The target is an ADF-H domain-containing protein from Pentapetalae.

Target sequence: MAVHDDCKLRFQDLKSKRSYRFILFKIEQQQVVVDKLGEPTESYDDFMASFPADECRYAVYDFDFTTEENCQKSKIYFVAWSPDTSRVRMKMVYASSKDRFKRELDGIQVELQATDPSEMSLDIVKTRAL

Starting nanobody binder: EVQLVESGGGLVQPGGSLRLSCAASGFTEDSKSISWVRQAPGKGLEWVATIYWRTNIPDYVDSVQGRFTISRDNAKKSLYLQMNSLRAEDTAVYYCARLKFYMSGGPIYVEKRGQGTLVTVSS

Co-folded model of the target and the binder:
Amino acid sequence: MAVHDDCKLRFQDLKSKRSYRFILFKIEQQQVVVDKLGEPTESYDDFMASFPADECRYAVYDFDFTTEENCQKSKIYFVAWSPDTSRVRMKMVYASSKDRFKRELDGIQVELQATDPSEMSLDIVKTRAL
Amino acid sequence: EVQLVESGGGLVQPGGSLRLSCAASGFTEDSKSISWVRQAPGKGLEWVATIYWRTNIPDYVDSVQGRFTISRDNAKKSLYLQMNSLRAEDTAVYYCARLKFYMSGGPIYVEKRGQGTLVTVSS
């Protein structure tokens, strides 16, 4: 499994420059590539709407929140999207490639695994940030 | 609640054929697929085939491609696996199953399955 250079480049832009709210990645011809770049003004609903109903994806999301002490913080989430209607062969490809791909993305703080939108709801994201 | 009951297993000679059936009840067709998985003696579960409800497209593990055919009958709420050109390595307990697949690197998560039906391929 190869990782296209744009994946790491755009992730660094998200992490260091906060240029994107999120990035979706897909596997094409045994290579992980950037699928979509989410602008900082896009909402969590826009993020959720970006996932295809019947194909796997990886994603990162830059989640901003306020702590109980009123401190502004952020955490970078990795989302592993494996919808029930996606091809089992592709689920296996994404599962076997995930850890190697994550190692290319230094700074992931939380991982979510979702097979439907209810498993990556904003409430779940907020709970995992605390 | 989903219930799955497999049938059609038995003893068959190499090169022979069997047809497995899965009676499925209590599930909807809208977003879930039913798969065949198998477990050979002393081994873990292996995915064999899926037919996707929305597209009616079949998918198979490489070792059975061209020999096995998955099909469904929505009116009877049944799933079938036609197994041709059987080999000794096809010996296993076969289950129809609803799978949940998280990318955690673990084995296939079986959300629901039946009791299984034994297929033995031997001389």
């Amino acid at each position: 499994m190869a990782v296209h250079d744009d994946c790491k480049l755009r992730f660094q832009d998200l992490k260091s420059k906060r240029s994107y709210r999120f990035i979706l990645f897909k596997i094409e011809q045994q290579q992980v590539v950037v699928d979509k770049l989410g602008e900082p003004t896009e909402s969590y609903d826009d993020f959720m709407a970006s996932f295809p109903a019947d194909e796997c994806r990886y994603a990162v999301y830059d989640f901003d929140f306020t702590t109980e002490e009123n401190c502004q913080k952020s955490k970078i989430y990795f989302v592993a999207w494996s919808p029930d209607t996606s091809r089992v062969r592709m689920k296996m490809v994404y599962a076997s490639s995930k850890d190697r791909f994550k190692r290319e993305l230094d700074g992931i703080q939380v991982e979510l695994q979702a097979t439907d939108p209810s498993e990556m709801s904003l409430d779940i994201v907020k709970t995992r940030a605390l | 609640e989903v219930q799955l009951v497999e049938s059609g297993g038995g003893l068959v000679q190499p090169g022979g054929s069997l047809r497995l059936s899965c009676a499925a009840s209590g599930f909807t067709e809208d977003s879930k697929s039913i798969s065949w998985v198998r477990q050979a003696p002393g081994k873990g579960l292996e995915w064999v085939a899926t037919i996707y409800w929305r597209t009616n497209i079949p998918d198979y593990v490489d070792s059975v491609q061209g020999r096995f055919t998955i099909s469904r009958d929505n009116a009877k709420k049944s799933l079938y696996l036609q197994m041709n050109s059987l080999r000794a390595e096809d010996t296993a307990v076969y289950y129809c199953a609803r799978l949940k697949f998280y990318m955690s690197g673990g084995p296939i998560y079986v959300e629901k399955r039946g009791q299984g039906t034994l297929v033995t391929v031997s001389s």

All structures and binding outcomes here are computed predictions, not experimental measurements.

## Candidate 1: E29S and Y102T

The starting binder is the first template, meaning the best design so far. Its E29, in CDR1, has no steady target contact, while Y102, in CDR3, lies against target Q113, T115 and E119 and hydrogen-bonds to the last. The predicted effect of E29S with Y102T is negative. The candidate cannot be placed confidently on the target, so there are no new contacts to inspect, and neither change can be singled out.

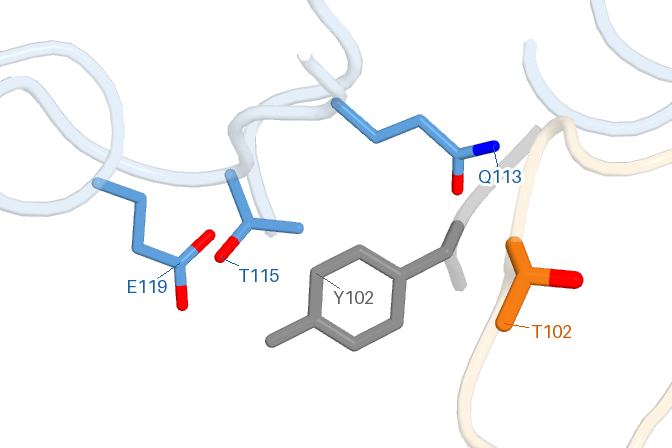
Y102T near target Q113, T115 and E119, with the old side chain gray, the new one orange and target residues blue. Only one of the repeated predictions is pictured each time, with dashes for its possible hydrogen bonds; the text counts only contacts that most of the models share.

## Candidate 2: S31V and K100M

Binder S31 only grazes target D84 and T85, whereas K100 forms a salt bridge with target D84 and a hydrogen bond with T115. Together, S31V and K100M are predicted to weaken binding, and no reliable pose emerges. Methionine keeps much of lysine's length but lacks its charge, which may matter beside an acidic residue.

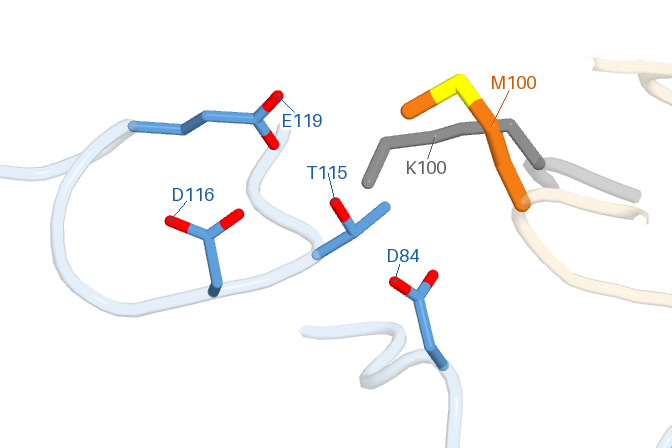
K100M laid onto the template's pose, near target D84, T115, D116 and E119.

## Candidate 3: F101E and I108E

Two hydrophobic CDR3 residues become glutamate. F101 rests on target K91, M92 and A95, with its backbone hydrogen-bonded to S82, and I108 brushes target M92. The pair is predicted to be harmful. The binder's placement becomes uncertain, plausibly because burying charges against a largely nonpolar stretch of helix strips them of water with little in return.

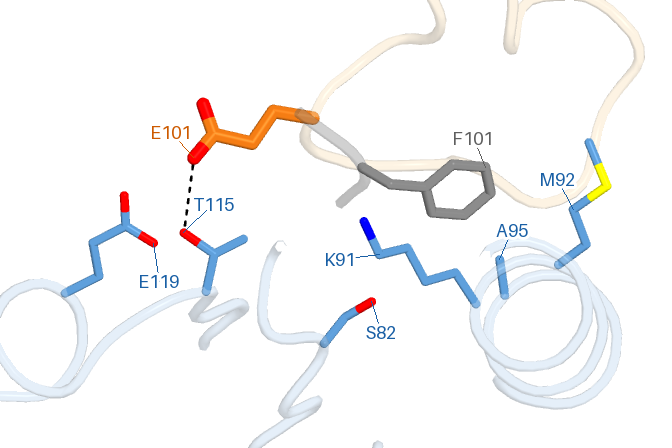
F101E with target S82, K91, M92 and A95.

## Candidate 4: F101Q and M103V

Here F101 becomes glutamine and M103 becomes valine. The binder's methionine reaches among target C56, Y58, A80, S82, Y94, A95 and K98, while its backbone hydrogen-bonds to K98 and Q113. This candidate is predicted to impair binding and has no dependable pose. Short, branched valine probably cannot match methionine's reach, and glutamine lacks the ring that lay on the target helix.

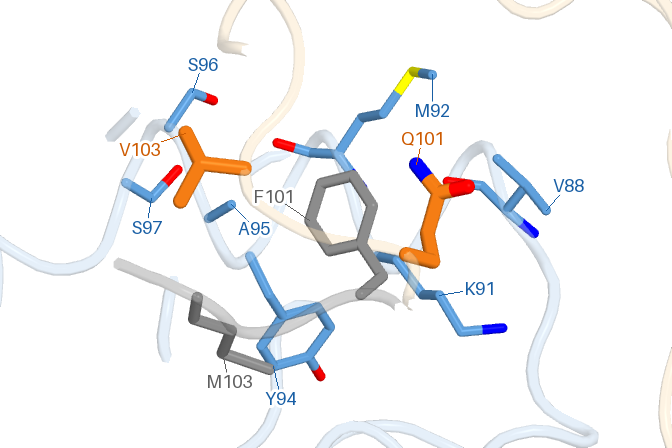
M103V and F101Q laid onto the template's pose, near target K91, M92, Y94 and A95.

## Candidate 5: I57T, G105P and P107G

I57, in CDR2, lightly touches target R87, while G105 and P107, in CDR3, have no lasting contact. The three changes are predicted to improve binding, and all enter the template. None of the new residues steadily touches the target, so contacts do not explain the gain. Proline restricts the backbone and glycine frees it, so exchanging their places may let CDR3 adopt a more suitable shape.

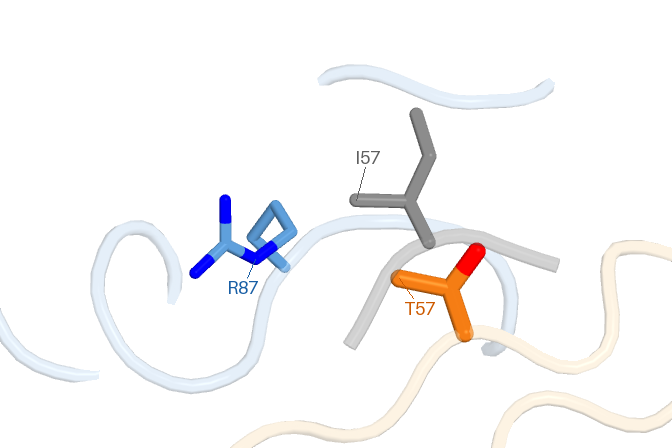
I57T beside target R87.

## Candidate 6: Y102F and M103Y

Binder Y102 sits against target Q113 and T115 and hydrogen-bonds to E119, while M103 still occupies the site around target A80, Y94 and A95. Y102F with M103Y is predicted to be deleterious. No trustworthy complex results. Phenylalanine lacks tyrosine's hydrogen-bonding hydroxyl, and a rigid ring at 103 may fit poorly where flexible methionine lay, but their effects cannot be separated.

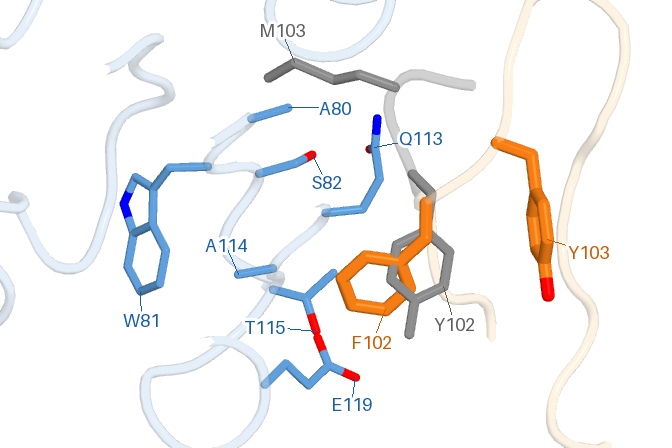
M103Y and Y102F laid onto the template's pose, near target A80, S82, Q113 and E119.

## Candidate 7: Y102T and I108F

Y102T returns, removing the side chain that meets target Q113, T115 and E119. It comes with I108F, at a position now without steady contact. The pair is predicted to strengthen binding greatly, and this candidate becomes the template.

F108 settles against target M92, while T102 only skims target A95. Elsewhere, binder W47 gains contact with target R89, and binder D59 takes over from Y52 in hydrogen-bonding to the backbone of target V88, against which Y52 now leans. Binder K100 loses its salt bridge to target D84 and its hydrogen bond to T115. Aromatic rings pair well with methionine, so F108 may drive the gain, though no candidate isolates it. The tyrosine at 102 is evidently dispensable in this setting.

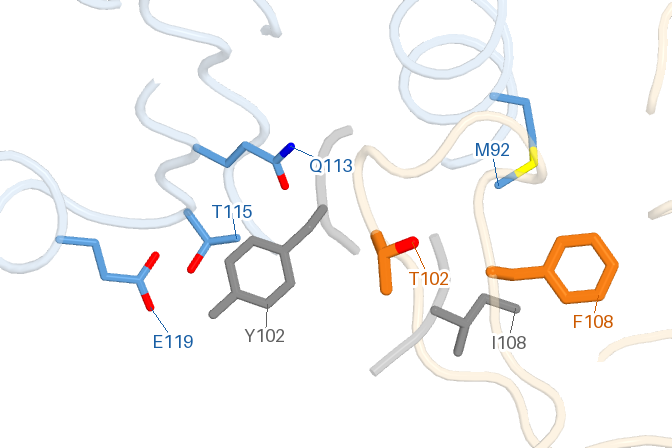
Y102T and I108F with target M92, Q113, T115 and E119.

## Candidate 8: S31W and G107P

Binder S31 now has no steady contact, and G107 just reaches target M92 and A95. The predicted effect of S31W with G107P is strongly negative. W31 finds no partner, P107 presses on target M92, and the contacts of binder W47 with target R89 and binder M103 with target Q113 disappear. Restoring proline may stiffen or crowd the loop, gaining a local contact at the expense of others.

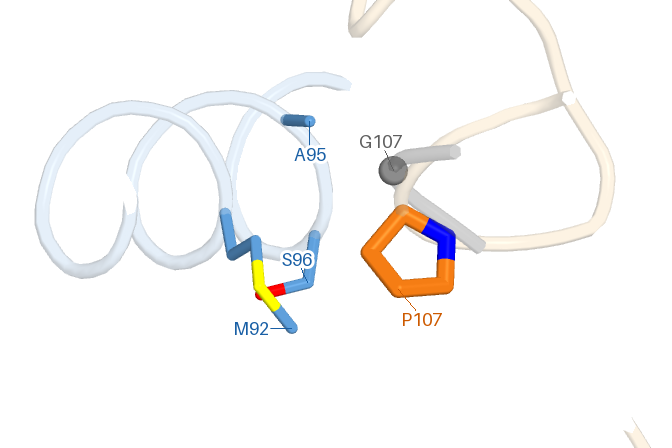
G107P near target M92, A95 and S96.

## Candidate 9: Y52L and S104T

Y52, in CDR2, leans on target V88, and S104, in CDR3, grazes target A95. Changing them to leucine and threonine is predicted to be neutral, so the template stays. L52 loses the V88 contact, while T104 touches A95 as lightly as serine did. The ring at 52 seems to contribute little.

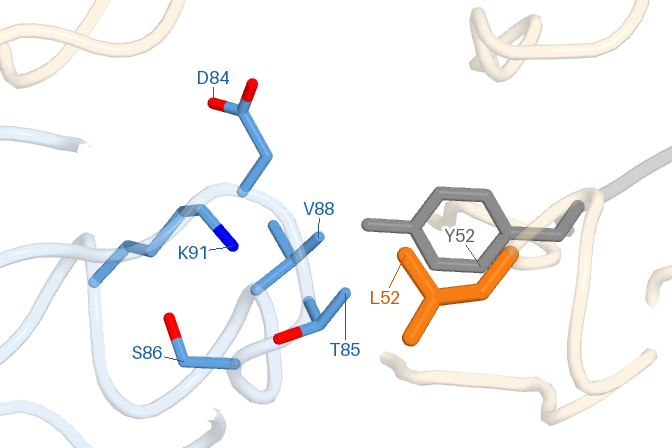
Y52L with target D84, T85, S86, V88 and K91.

## Candidate 10: D59E, F101W and M103L

Binder D59 forms a salt bridge with target R87 and hydrogen-bonds to the backbone of V88 and R89. In CDR3, F101 covers target V88, K91 and M92, and M103 meets target A80, S82, Y94, A95, K98 and Q113. The three changes are predicted to impair binding severely.

E59 keeps those polar bonds and W101 keeps the same partners, but L103 no longer reaches target Y94, A95 or K98. Binder W47 also loses target R89 and M92. Branched leucine may fail to span the site, or the larger residues may shift the binder. Similar chemistry does not guarantee a similar fit.

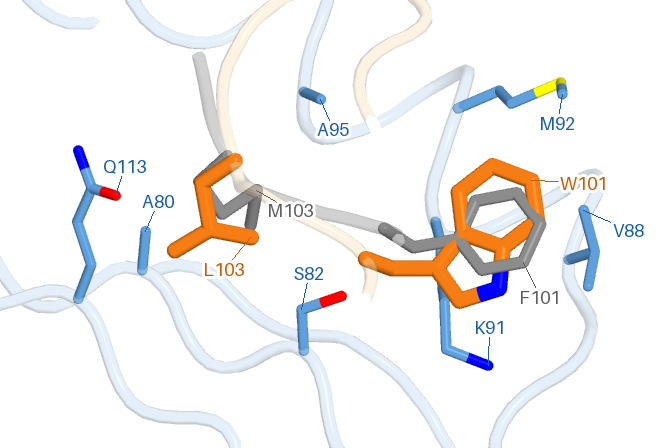
M103L and F101W among target A80, S82, V88, K91, M92, A95 and Q113.

## Candidate 11: F101D and M103H

Aspartate replaces the binder's ring on target V88, K91 and M92, and histidine replaces the methionine lying between the target's helix and strands. The combination is predicted to be very harmful, leaving no confident placement. Both new side chains are more polar, which probably suits these largely hydrophobic contacts poorly.

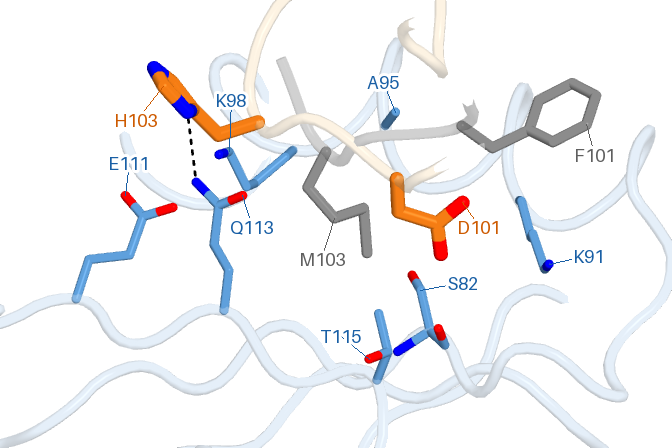
M103H and F101D near target S82, K91, A95, K98 and Q113.

## Candidate 12: Y52D and Y109I

Binder Y52 still rests on target V88, while Y109, in CDR3, has no steady partner. Y52D with Y109I is predicted to be beneficial, and both are carried forward. Neither new residue holds a target contact. However, binder T57 now meets target R87, and binder D59 gains packing against target V88 while losing its bond to the R89 backbone. A smaller residue at 52 may let CDR2 settle differently, though an indirect effect of I109 is also possible.

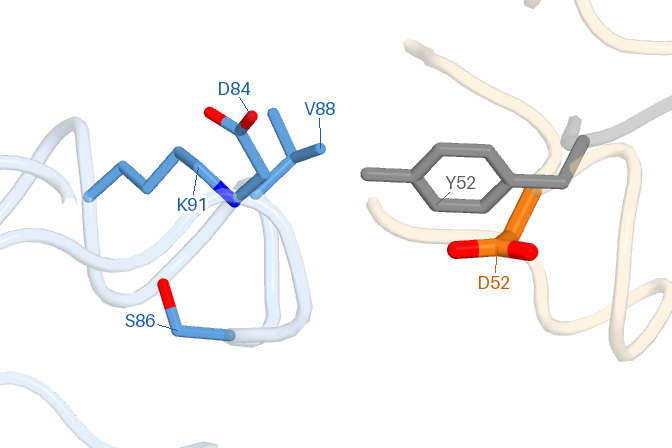
Y52D with target D84, S86, V88 and K91.

## Candidate 13: T57G and P58T

In CDR2, T57 lies against target R87 and P58 brushes it. T57G with P58T is predicted to be harmless but no help, and the template is unchanged. Neither replacement keeps steady contact, while binder D59 trades its packing on target V88 for the R89 backbone bond. These small shifts may offset each other.

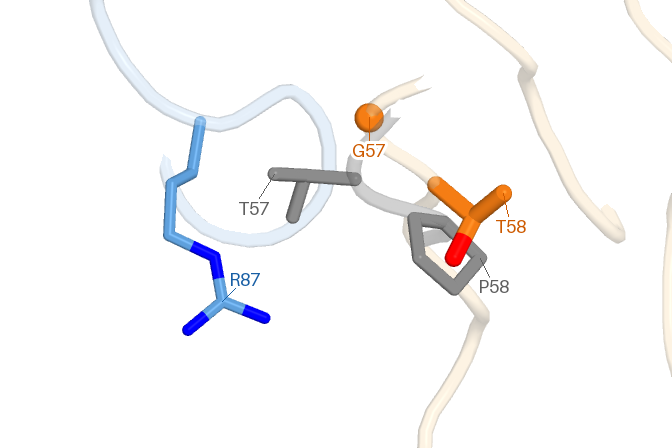
T57G and P58T beside target R87.

## Candidate 14: P58I and G106R

Binder P58 and G106 make only glancing contact, with target R87 and M92 respectively. The predicted effect of P58I with G106R is positive, giving a new template. The backbone of I58 hydrogen-bonds to target R87, binder T55 gains contact with target T85, and R106 still only skims M92. Removing proline frees a backbone NH and relaxes the chain, either of which could favor the new bond. The contribution of R106 is unresolved.

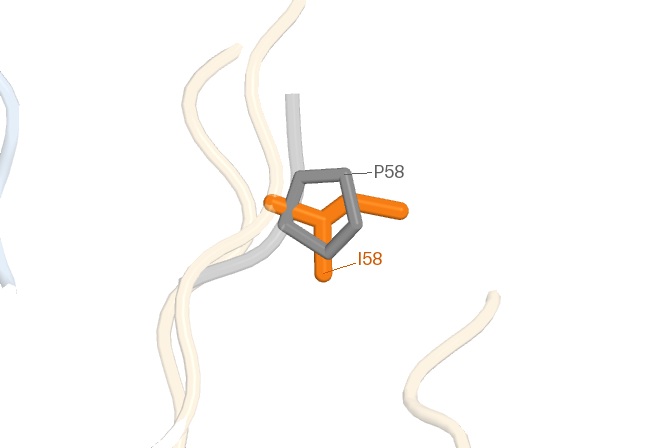
P58I, with no target residue close enough to be drawn.

## Candidate 15: R54Y and G107L

R54, in CDR2, hydrogen-bonds to the backbone of target D84, and binder G107 lightly touches target M92 and A95. These changes are predicted to weaken binding sharply. Y54 loses the bond, and L107 lodges against target M92, A95 and S96, while binder W47 and T55 part from target R89 and T85. As with proline, a side chain at 107 may wedge the surfaces apart, although losing R54 could matter too.

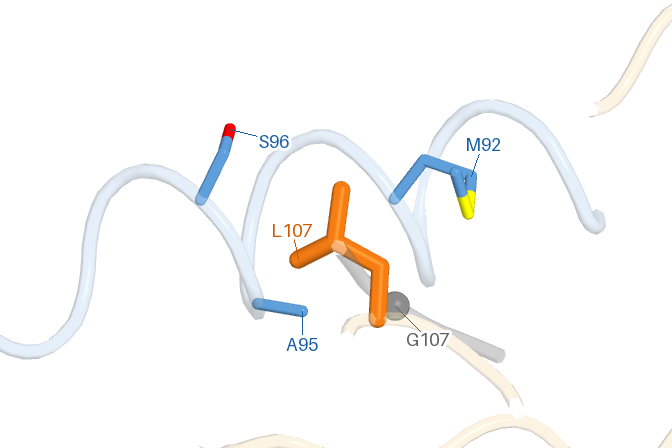
G107L near target M92, A95 and S96.

## Candidate 16: F101I and M103T

Binder F101 spans target V88, K91 and M92, and M103 contacts target A80, Y94, A95, K98 and Q113. F101I with M103T is predicted to be highly deleterious. I101 retains only K91. T103 hydrogen-bonds to Q113 and, through its backbone, to K98, but packs against Q113 alone. The new polar bonds apparently cannot repay the lost hydrophobic contact.

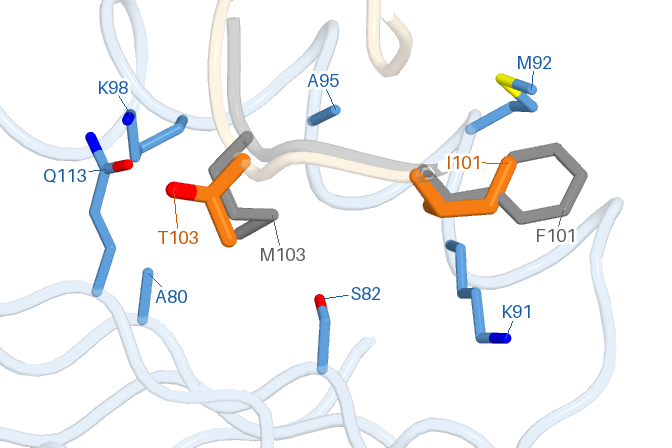
M103T and F101I among target A80, K91, M92, A95, K98 and Q113.

## Candidate 17: I58E and F108W

Binder I58 bonds through its backbone to target R87, and F108 sits on target M92. I58E with F108W is predicted to impair binding greatly. Both contacts survive, but binder W47 and D59 lose their packing against target R89, and binder T55 loses target T85. The larger ring may displace the binder, or E58 may be unfavorable beside the binder's acidic D59.

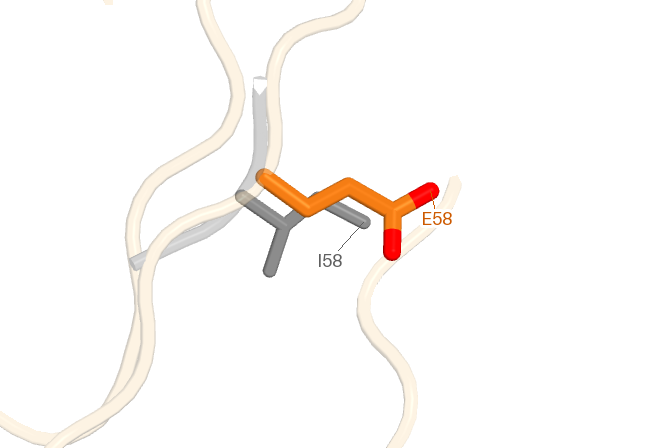
I58E, with no target residue near enough to be shown.

## What the predictions favor

The best design is candidate 14, predicted to bind far better than the start. It carries Y52D, I57T, P58I, Y102T, G105P, G106R, P107G, I108F and Y109I.

Final sequence: EVQLVESGGGLVQPGGSLRLSCAASGFTEDSKSISWVRQAPGKGLEWVATIDWRTNTIDYVDSVQGRFTISRDNAKKSLYLQMNSLRAEDTAVYYCARLKFTMSPRGFIVEKRGQGTLVTVSS

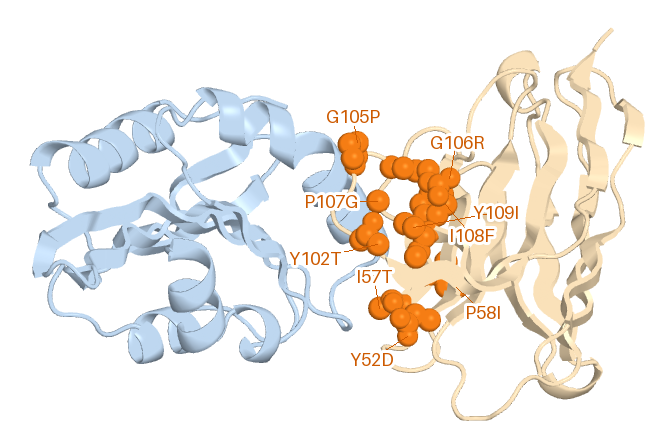
The final complex, with the target pale blue, the binder pale orange and side chains that differ from the start as orange spheres.

The predictions favor hydrophobic side chains of the right shape along the target's helical stretch from V88 to K98. On the binder, that means phenylalanine at 101 over target V88, K91 and M92, another at 108 against M92, and framework W47 on V88, R89 and M92. Position 103 suits a long, flexible methionine that bridges from the helix to target A80 and Q113. Every candidate altering 101 or 103 fares worse, although neither is ever changed alone.

Beside this patch, the favored contacts are largely polar. Acidic binder residues D59 and D62 pair with target R87 and R89, the backbone of binder I58 bonds to R87, and binder R54 bonds to the backbone of target D84. Binder T55 and T57 add packing against target T85 and R87.

The predictions argue against short or polar residues at 101 and 103, and against enlarging the rings at 101 and 108. They also favor glycine at 107, where added contacts come with losses elsewhere in the interface.